A tyrosine stands out at this site on a ketosteroid isomerase-like protein from Micrococcales. It projects from a strand, and the first turns of a 73-residue minibinder's fourth helix rest against it, with more tyrosines and several acidic target residues nearby.

Target sequence: MSIRVGNWVDGYRRAWESNDPEDIRALFTDDAVYEYRPNDPEAERGIEAIVAGWLDSADSPGETTWEWHPLAEEGDVATIQGRTVYLDADGNPRATYDNLWVITFAPDGRARHFTEWYMEPGKD

Starting binder: GEEAYARIARLIRESPRGIQILIDEAEAGRFSIDELAFVERQLRAYNFRKERHAAKARRLLSVARRVRRELAQ

Predicted starting complex, target first:
């Protein structure tokens, strides 16, 4: 797995905790597409839609833990698998989600296409 | 009545902001036992596209169950 994937994912985690629009903008090209499923008919298109959608659904700092590992990287495309755990006020798990992310990189290391696909264990 | 249930269903499905509104209203005592039961049914039935939306829905479910239990005492 290249340094490019690790750096991008670290940036994503920083934005996830900060919800700072500049941290979010650093991840995506101006014309990037953010999907929540393959062939998403409601994909967020362009950096302003992405920032708005992110802030609309923002998690609070410290609300989550997230672990991940790379699956594959070929050309400009990387796939990673992760697990998000949402914590209650006492720090106990209240929800767990598995996720598969597909990242298509631009030459400068920002994502020009990103799919965040989650599933809830035990729910088909 | 029917307008209240339609509003609840719409707020749950439209965005995480809609769910936060319902959380705040449930904690403020704005819902009947029947309305809270409806919230729980909607949250169990709906498949959310965004992980963060689903997570907020789980928070609302917990609040609705707690408040409904308190009202039943």
């Amino acid at each position: 797995m290249s340094i490019r994937v690790g750096n991008w994912v670290d940036g994503y985690r920083r934005a996830w905790e900060s919800n700072d629009p500049e941290d979010i903008r650093a991840l995506f090209t101006d014309d990037a597409v953010y999907e929540y499923r393959p062939n998403d008919p409601e994909a967020e298109r362009g950096i302003e839609a992405i920032v708005a959608g992110w802030l609309d659904s923002a998690d609070s700092p410290g609300e989550t833990t997230w672990e991940w590992h790379p699956l594959a990287e070929e050309g400009d495309v990387a796939t990673i698998q992760g697990r998000t755990v949402y914590l209650d006020a006492d720090g106990n798990p209240r929800a767990t989600y598995d996720n598969l992310w597909v990242i298509t990189f631009a030459p400068d290391g920002r994502a020009r296409h990103f799919t965040e696909w989650y599933m809830e264990p035990g729910k088909d | 009545g029917e307008e209240a249930y339609a509003r609840i269903a719409r707020l749950i499905r439209e965005s995480p902001r809609g769910i936060q509104i319902l959380i705040d209203e449930a904690e403020a005592g704005r819902f009947s036992i029947d309305e809270l039961a409806f919230v729980e049914r909607q949250l169990r039935a709906y498949n959310f596209r965004k992980e963060r939306h689903a997570a907020k829905a789980r928070r609302l479910l917990s609040v609705a169950r707690r408040v409904r239990r308190e009202l039943a005492q």

That tyrosine is the target's Tyr97. All structures here are computed, as is the direction of every change in binding, and no measurement confirms them. Substitutions are always in the binder, and each variant is built on and compared with the parent sequence, the best design so far.

Q: What does p.Pro16Arg + p.Arg58Glu + p.Arg59Asp do?

A: Computed binding stays about level, so the parent sequence is kept. In helix 2, binder Arg16 adds salt bridges to target Asp59 and Glu63. In helix 4, binder Asp59 pairs with target Arg94, while position 58 gives up target Ala95 and Glu120. Gains and losses may cancel.

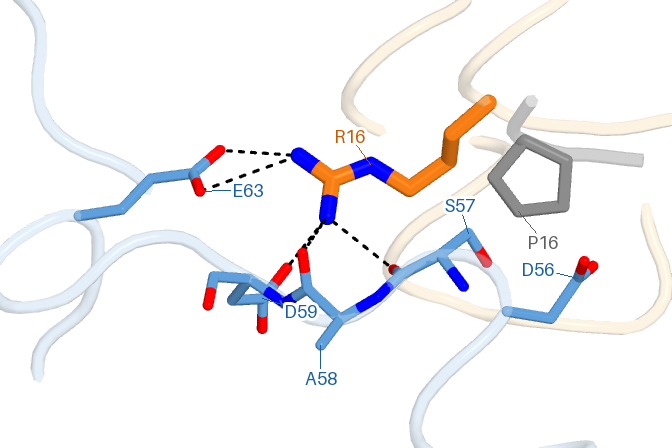
The p.Pro16Arg substitution, old side chain gray and new orange, with target Ser57, Asp59 and Glu63 in blue. The close-ups each come from a single predicted structure, whose polar contacts are dashed; some don't hold up in repeat predictions, and the text doesn't count them.

Q: How does p.Arg17Tyr fare?

A: It is predicted to be harmless but brings no gain and is not kept. Tyrosine only grazes target Asp56, where arginine makes a salt bridge. Binder Arg52 also loses its bonds to target Tyr12 and Asp59, suggesting that these links are dispensable.

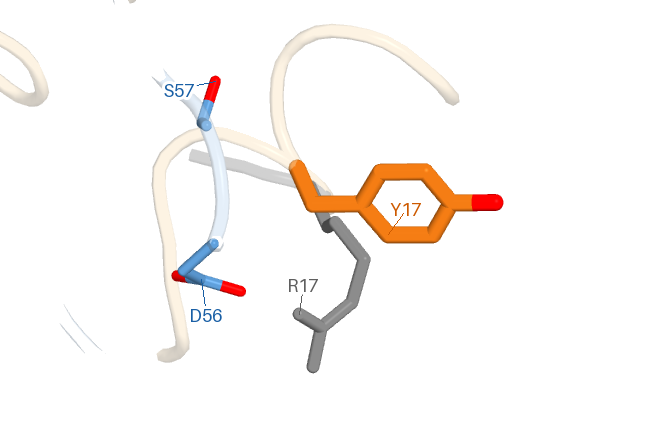
The p.Arg17Tyr substitution beside target Asp56 and Ser57.

Q: What about p.Glu51Arg + p.Ala54Ile + p.Arg58Val?

A: Computed binding goes down sharply. In the parent sequence, Glu51 hydrogen-bonds to target Thr84 and Asn99 and, like binder Ala54, lies against target Tyr97 and Tyr118. Larger side chains may crowd this patch, and valine cannot keep the salt bridge to target Glu120, but the variant has no reliable structure.

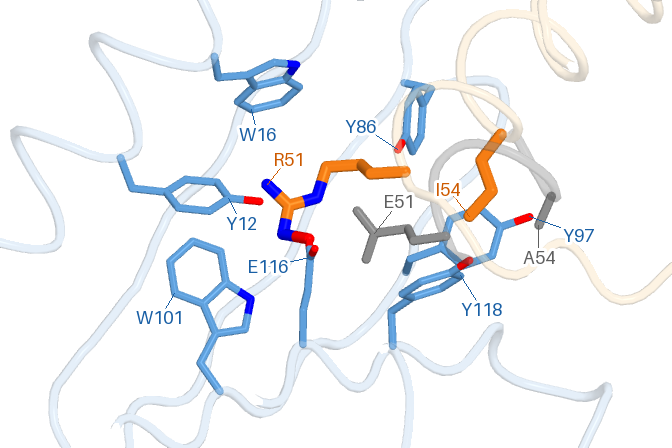
The p.Glu51Arg + p.Ala54Ile substitutions near target Tyr97, Glu116 and Tyr118.

Q: What follows from p.Arg52Phe?

A: The predicted effect is strongly negative. Binder Arg52 reaches from helix 4 to target Trp16 and Ser57, bonding with Tyr12 and Asp59. Since those bonds seem dispensable, the rigid ring may simply fit poorly where a flexible chain lies, though its placement is uncertain.

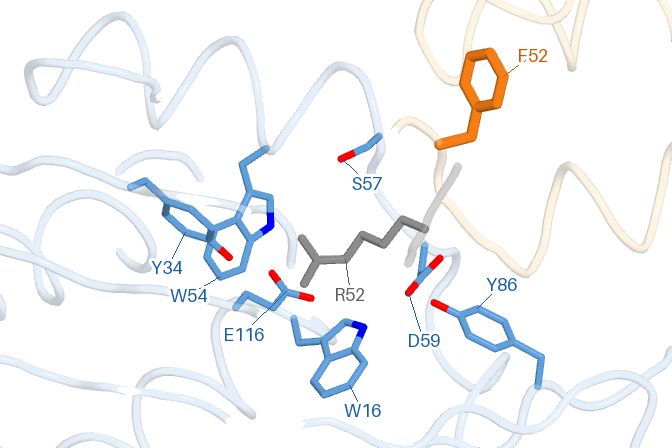
The p.Arg52Phe variant laid onto the parent's pose, near target Trp16, Ser57 and Asp59.

Q: How does p.Tyr46Glu + p.Glu51Leu + p.Ala55Asp compare?

A: It underperforms in silico, with no dependable pose. Binder Tyr46 only skims target Lys123. Leucine cannot make the hydrogen bonds of binder Glu51, and aspartate brings charge to where binder Ala55 meets target Tyr86 and Tyr97. Any of these changes could contribute.

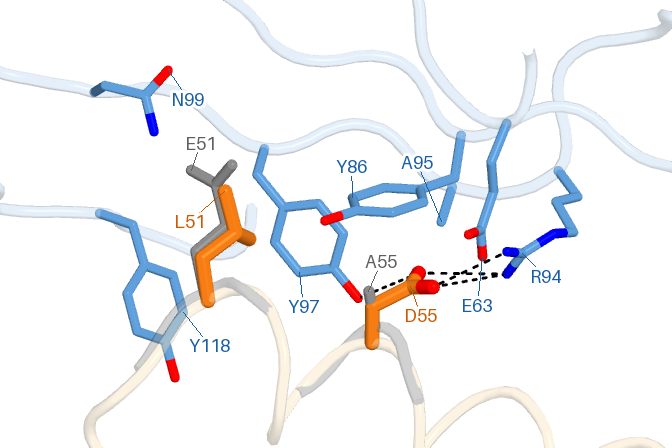
The p.Glu51Leu + p.Ala55Asp substitutions among target Tyr86, Tyr97 and Asn99.

Q: What happens with p.Phe48Val + p.Lys50Met + p.Glu51Tyr?

A: The set is predicted to be very harmful. In the parent's loop, the Phe48 backbone bonds to target Tyr118 and Lys50 pairs with target Glu44. Methionine removes that charge, and tyrosine may be too bulky at 51, but the modelled complex is too uncertain to assign blame.

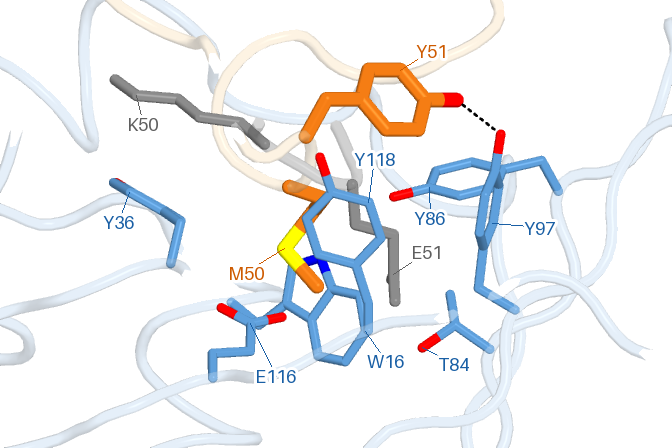
The p.Lys50Met + p.Glu51Tyr substitutions with target Tyr36, Tyr86 and Tyr118.

Q: And p.Glu51Trp alone?

A: Computed binding goes down. No trustworthy pose emerges, but the large indole plausibly cannot reproduce glutamate's hydrogen bonds to target Thr84 and Asn99 while fitting among the tyrosines.

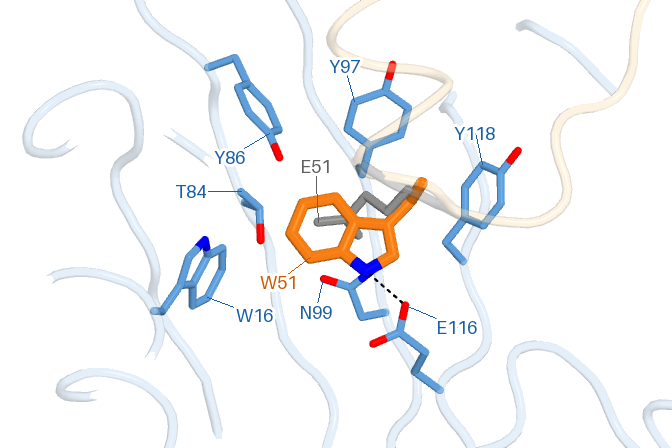
The p.Glu51Trp substitution near target Thr84, Tyr97 and Asn99.

Q: What is the effect of p.Arg58Ser?

A: The predicted effect is positive, and this variant becomes the parent sequence. Arginine's packing against target Ala95 and salt bridge to Glu120 give way to a hydrogen bond with target Arg94. A small, neutral side chain may suit that positively charged neighbour better. Binder Glu51 also no longer sits close to the like charge of target Glu116.

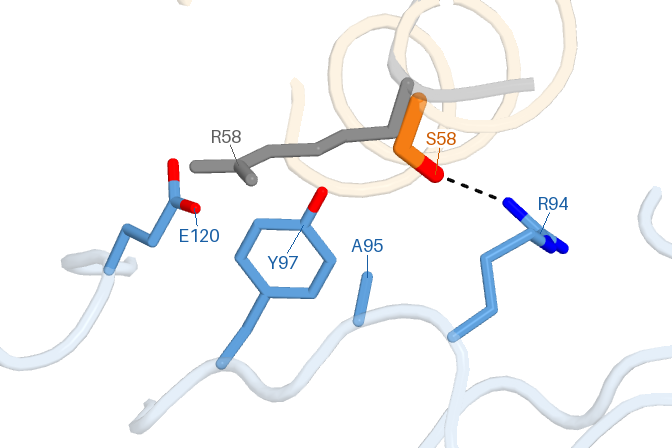
The p.Arg58Ser substitution with target Arg94, Ala95 and Glu120.

Q: Where does p.Arg49Met + p.Glu51Phe + p.Ala54Leu lead?

A: It badly underperforms in silico and cannot be placed reliably. These hydrophobic side chains cannot supply the salt bridges from binder Arg49 to target Asp40 and Glu42, or the hydrogen bonds of binder Glu51. Their separate costs are unknown.

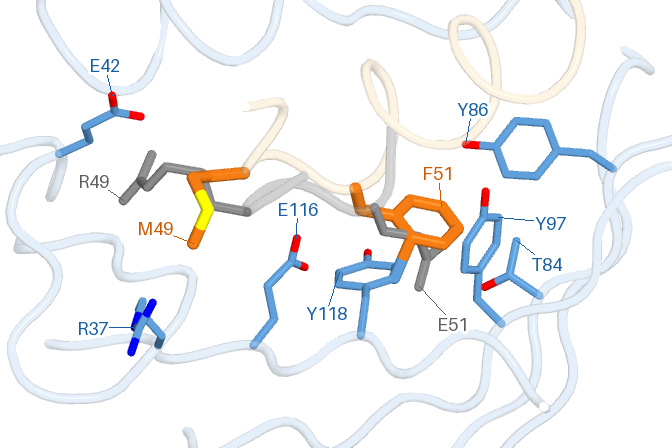
The p.Arg49Met + p.Glu51Phe substitutions near target Glu42, Thr84 and Tyr97.

Q: What does p.Arg49Val do by itself?

A: Computed binding drops steeply. The binder's loop arginine rests on target Tyr36 and pairs with Asp40 and Glu42. Valine has neither the reach nor the charge for this acidic patch, a likely explanation although the new pose is unresolved.

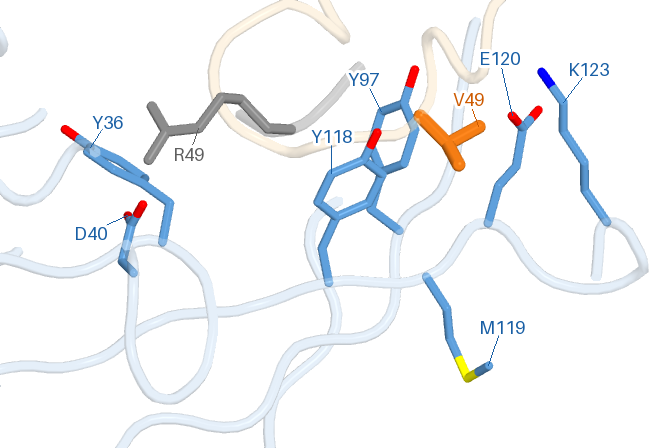
The p.Arg49Val variant laid onto the parent's pose, near target Tyr36 and Asp40.

Q: How does p.Arg17Ser + p.Lys50Gly + p.Ala55Ser fare?

A: It is predicted to be harmful. Binder Ser17 holds target Asp56 by a hydrogen bond in place of a salt bridge, and Gly50 loses target Glu44 and most contact with Tyr36. Binder Ser55 gains a hydrogen bond to target Arg94 as binder Ser58 loses its own. Glycine may also loosen the loop.

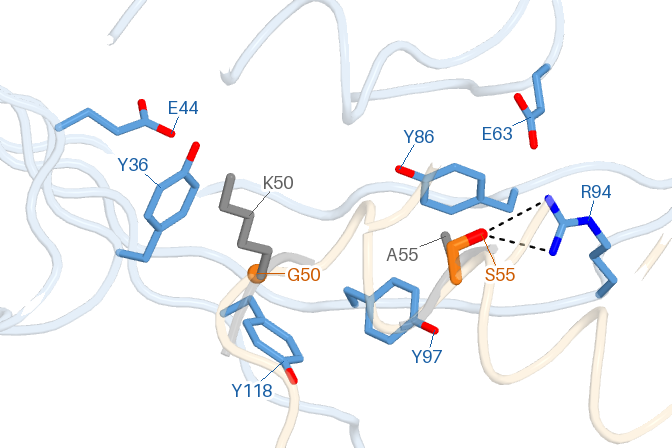
The p.Lys50Gly + p.Ala55Ser substitutions with target Tyr36, Glu44 and Arg94.

Q: What about p.Ala54His?

A: The predicted effect is neutral, and alanine stays. Histidine keeps the packing against target Tyr97 and Tyr118 and adds hydrogen bonds to Tyr97 and Glu120. Binder Arg52 and Ser58 lose theirs to target Tyr12 and Arg94, perhaps offsetting the gain.

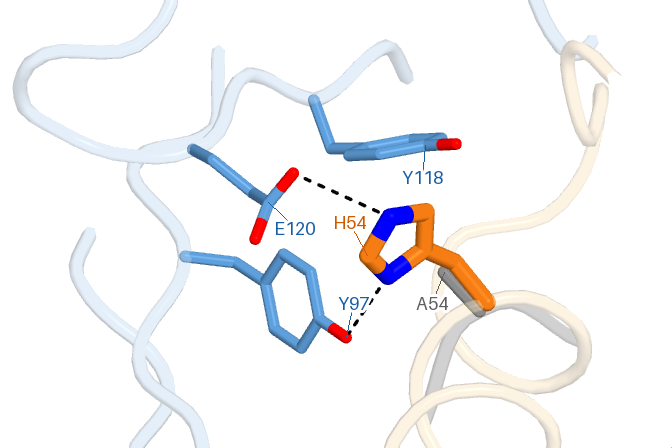
The p.Ala54His substitution beside target Tyr97, Tyr118 and Glu120.

Q: What comes of p.Asn47Glu + p.Arg49Tyr + p.Lys50Leu?

A: Computed binding goes far down, leaving no credible pose. The binder loop gains an acid and loses the positive charges that pair with target Asp40, Glu42 and Glu44. Losing binder Arg49 is a reasonable suspect, given the valine result.

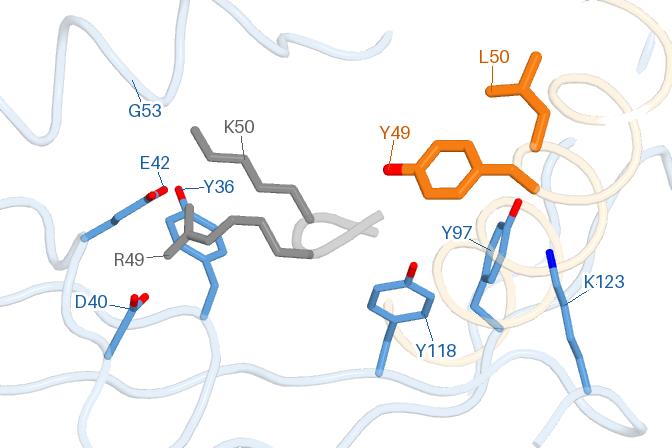
The p.Arg49Tyr + p.Lys50Leu substitutions laid onto the parent's pose, near target Tyr36, Asp40 and Glu42.

Q: How does p.Ala55Phe compare?

A: Its predicted effect is severely negative. Binder Ala55 nestles against target Tyr86 and Tyr97, with backbone hydrogen bonds to Arg94 and Tyr97. Such a close approach probably leaves no room for a phenyl ring, though the variant's structure is doubtful.

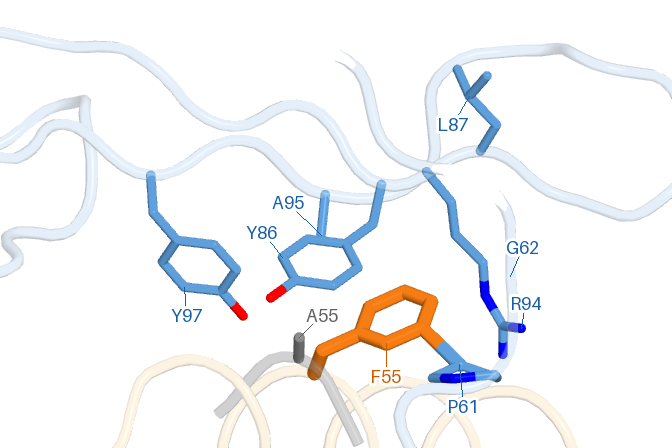
The p.Ala55Phe substitution among target Tyr86, Arg94 and Tyr97.

Q: What happens with p.Leu43Val + p.Tyr46Ala + p.Glu51Gln?

A: It outperforms the parent sequence in silico, and all three substitutions carry forward. Binder positions 43 and 46 at most brush target Lys123. Gln51 keeps the hydrogen bonds to target Thr84 and Asn99 and adds bonding and packing with Tyr86. A neutral amide that both donates and accepts hydrogen bonds may suit this aromatic pocket near target Glu116, but no variant isolates it.

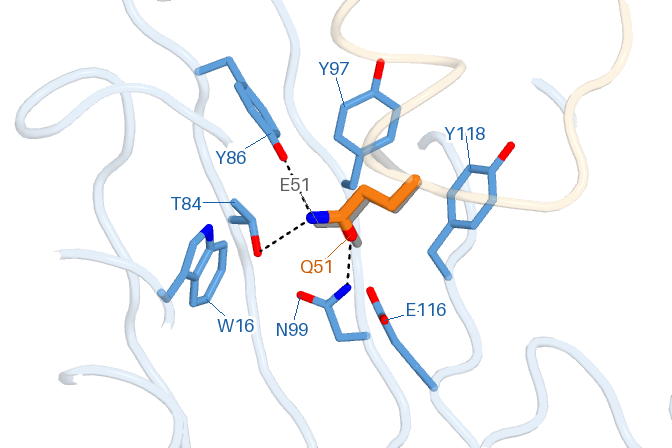
The p.Glu51Gln substitution with target Thr84, Tyr86, Asn99 and Glu116.

Q: What follows from p.Ala55Ser + p.Ser58Glu + p.Leu71Arg?

A: Computed binding goes down. Binder Ser55 adds a hydrogen bond to target Arg94, while Glu58 loses that partner and approaches target Glu120. Binder position 71 has no lasting contact either way. Repulsion may contribute, but Glu58 also appears in an earlier neutral variant and Ser55 in an unfavorable one, so the cause remains open.

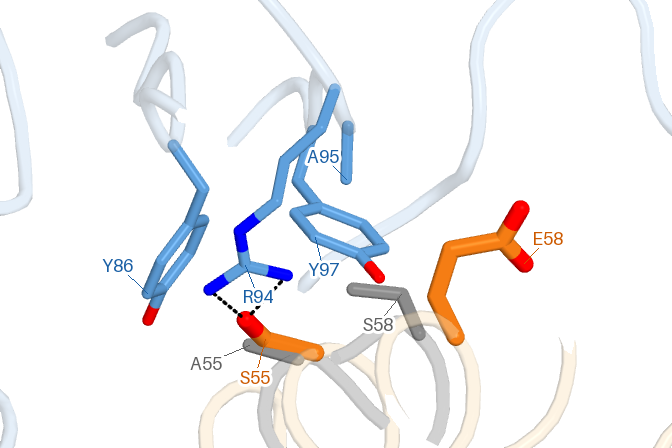
The p.Ala55Ser + p.Ser58Glu substitutions near target Tyr86, Arg94 and Tyr97.

Q: And p.Ser58Tyr?

A: This is predicted to be harmful. Tyrosine hardly meets target Arg94, and serine's hydrogen bond is gone. Because the His54 variant loses that bond at no net cost, side-chain size may matter too.

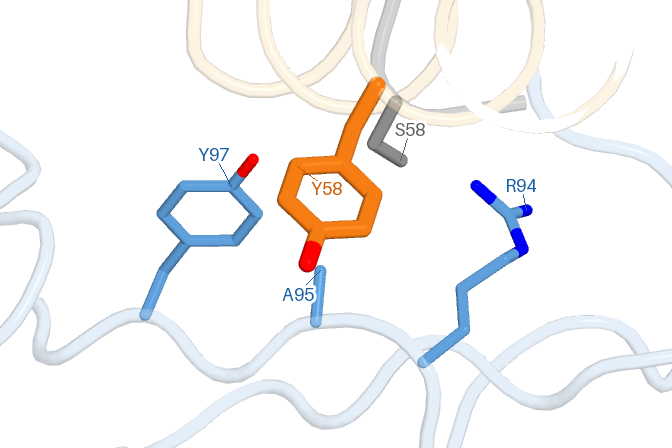
The p.Ser58Tyr substitution beside target Arg94, Ala95 and Tyr97.

Q: What is the effect of p.Lys50Ser?

A: Computed binding is essentially unchanged, and lysine is retained. Serine still rests on target Tyr36 without the salt bridge to Glu44, which suggests that this charge pair adds little.

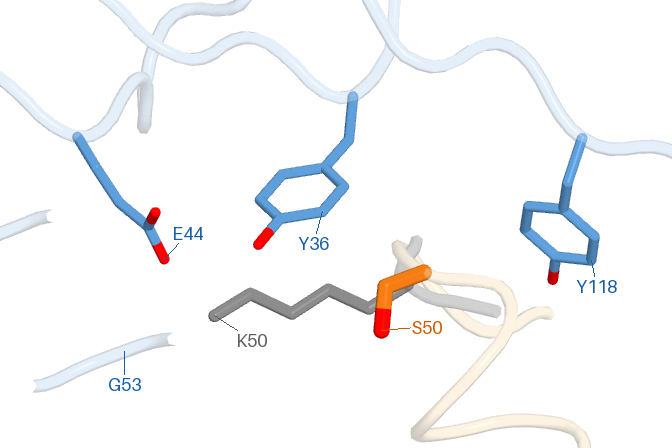
The p.Lys50Ser substitution with target Tyr36 and Glu44.

Q: How does p.Arg17Lys + p.Arg41Glu + p.Asn47Lys fare?

A: The combination is predicted to be helpful and is adopted whole. Binder Lys17 preserves the salt bridge to target Asp56, position 41 in helix 3 still has no stable target contact, and loop residue Lys47 just reaches target Asp124. These contacts do not explain the gain.

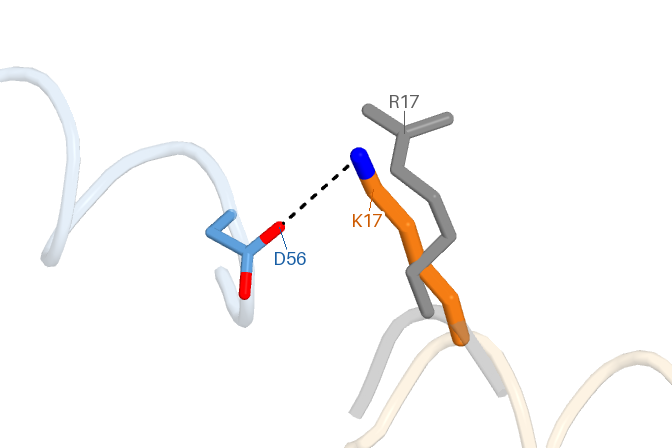
The p.Arg17Lys substitution beside target Asp56.

The best design overall carries p.Arg17Lys + p.Arg41Glu + p.Leu43Val + p.Tyr46Ala + p.Asn47Lys + p.Glu51Gln + p.Arg58Ser. It far outperforms the start in silico, and its interface is predicted with confidence.

Final binder: GEEAYARIARLIRESPKGIQILIDEAEAGRFSIDELAFVEEQVRAAKFRKQRHAAKASRLLSVARRVRRELAQ

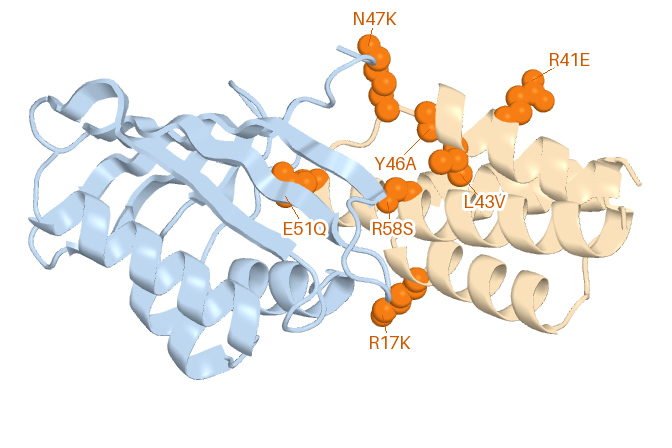
The whole final complex, target pale blue and binder pale orange, with side chains that differ from the start as orange spheres.

Against this target, the predictions favor an interface carried by the start of the binder's helix 4 and the loop before it. They favor arginine at 49, facing target Asp40 and Glu42, and at 52, beside target Ser57 and Asp59. At 51, the best design has glutamine, bonding to target Thr84, Tyr86 and Asn99, though it arrives with other substitutions. Small side chains suit the adjoining helix face: alanine at 55 against the target's tyrosines and serine at 58 beside target Arg94.

Binder positions 17 and 50 appear more forgiving, and 54 accepts histidine as well as alanine. The predictions argue against hydrophobic replacements for binder Arg49 or Arg52, and against bulky aromatic rings at 51, 55 or 58, however aromatic the facing surface is.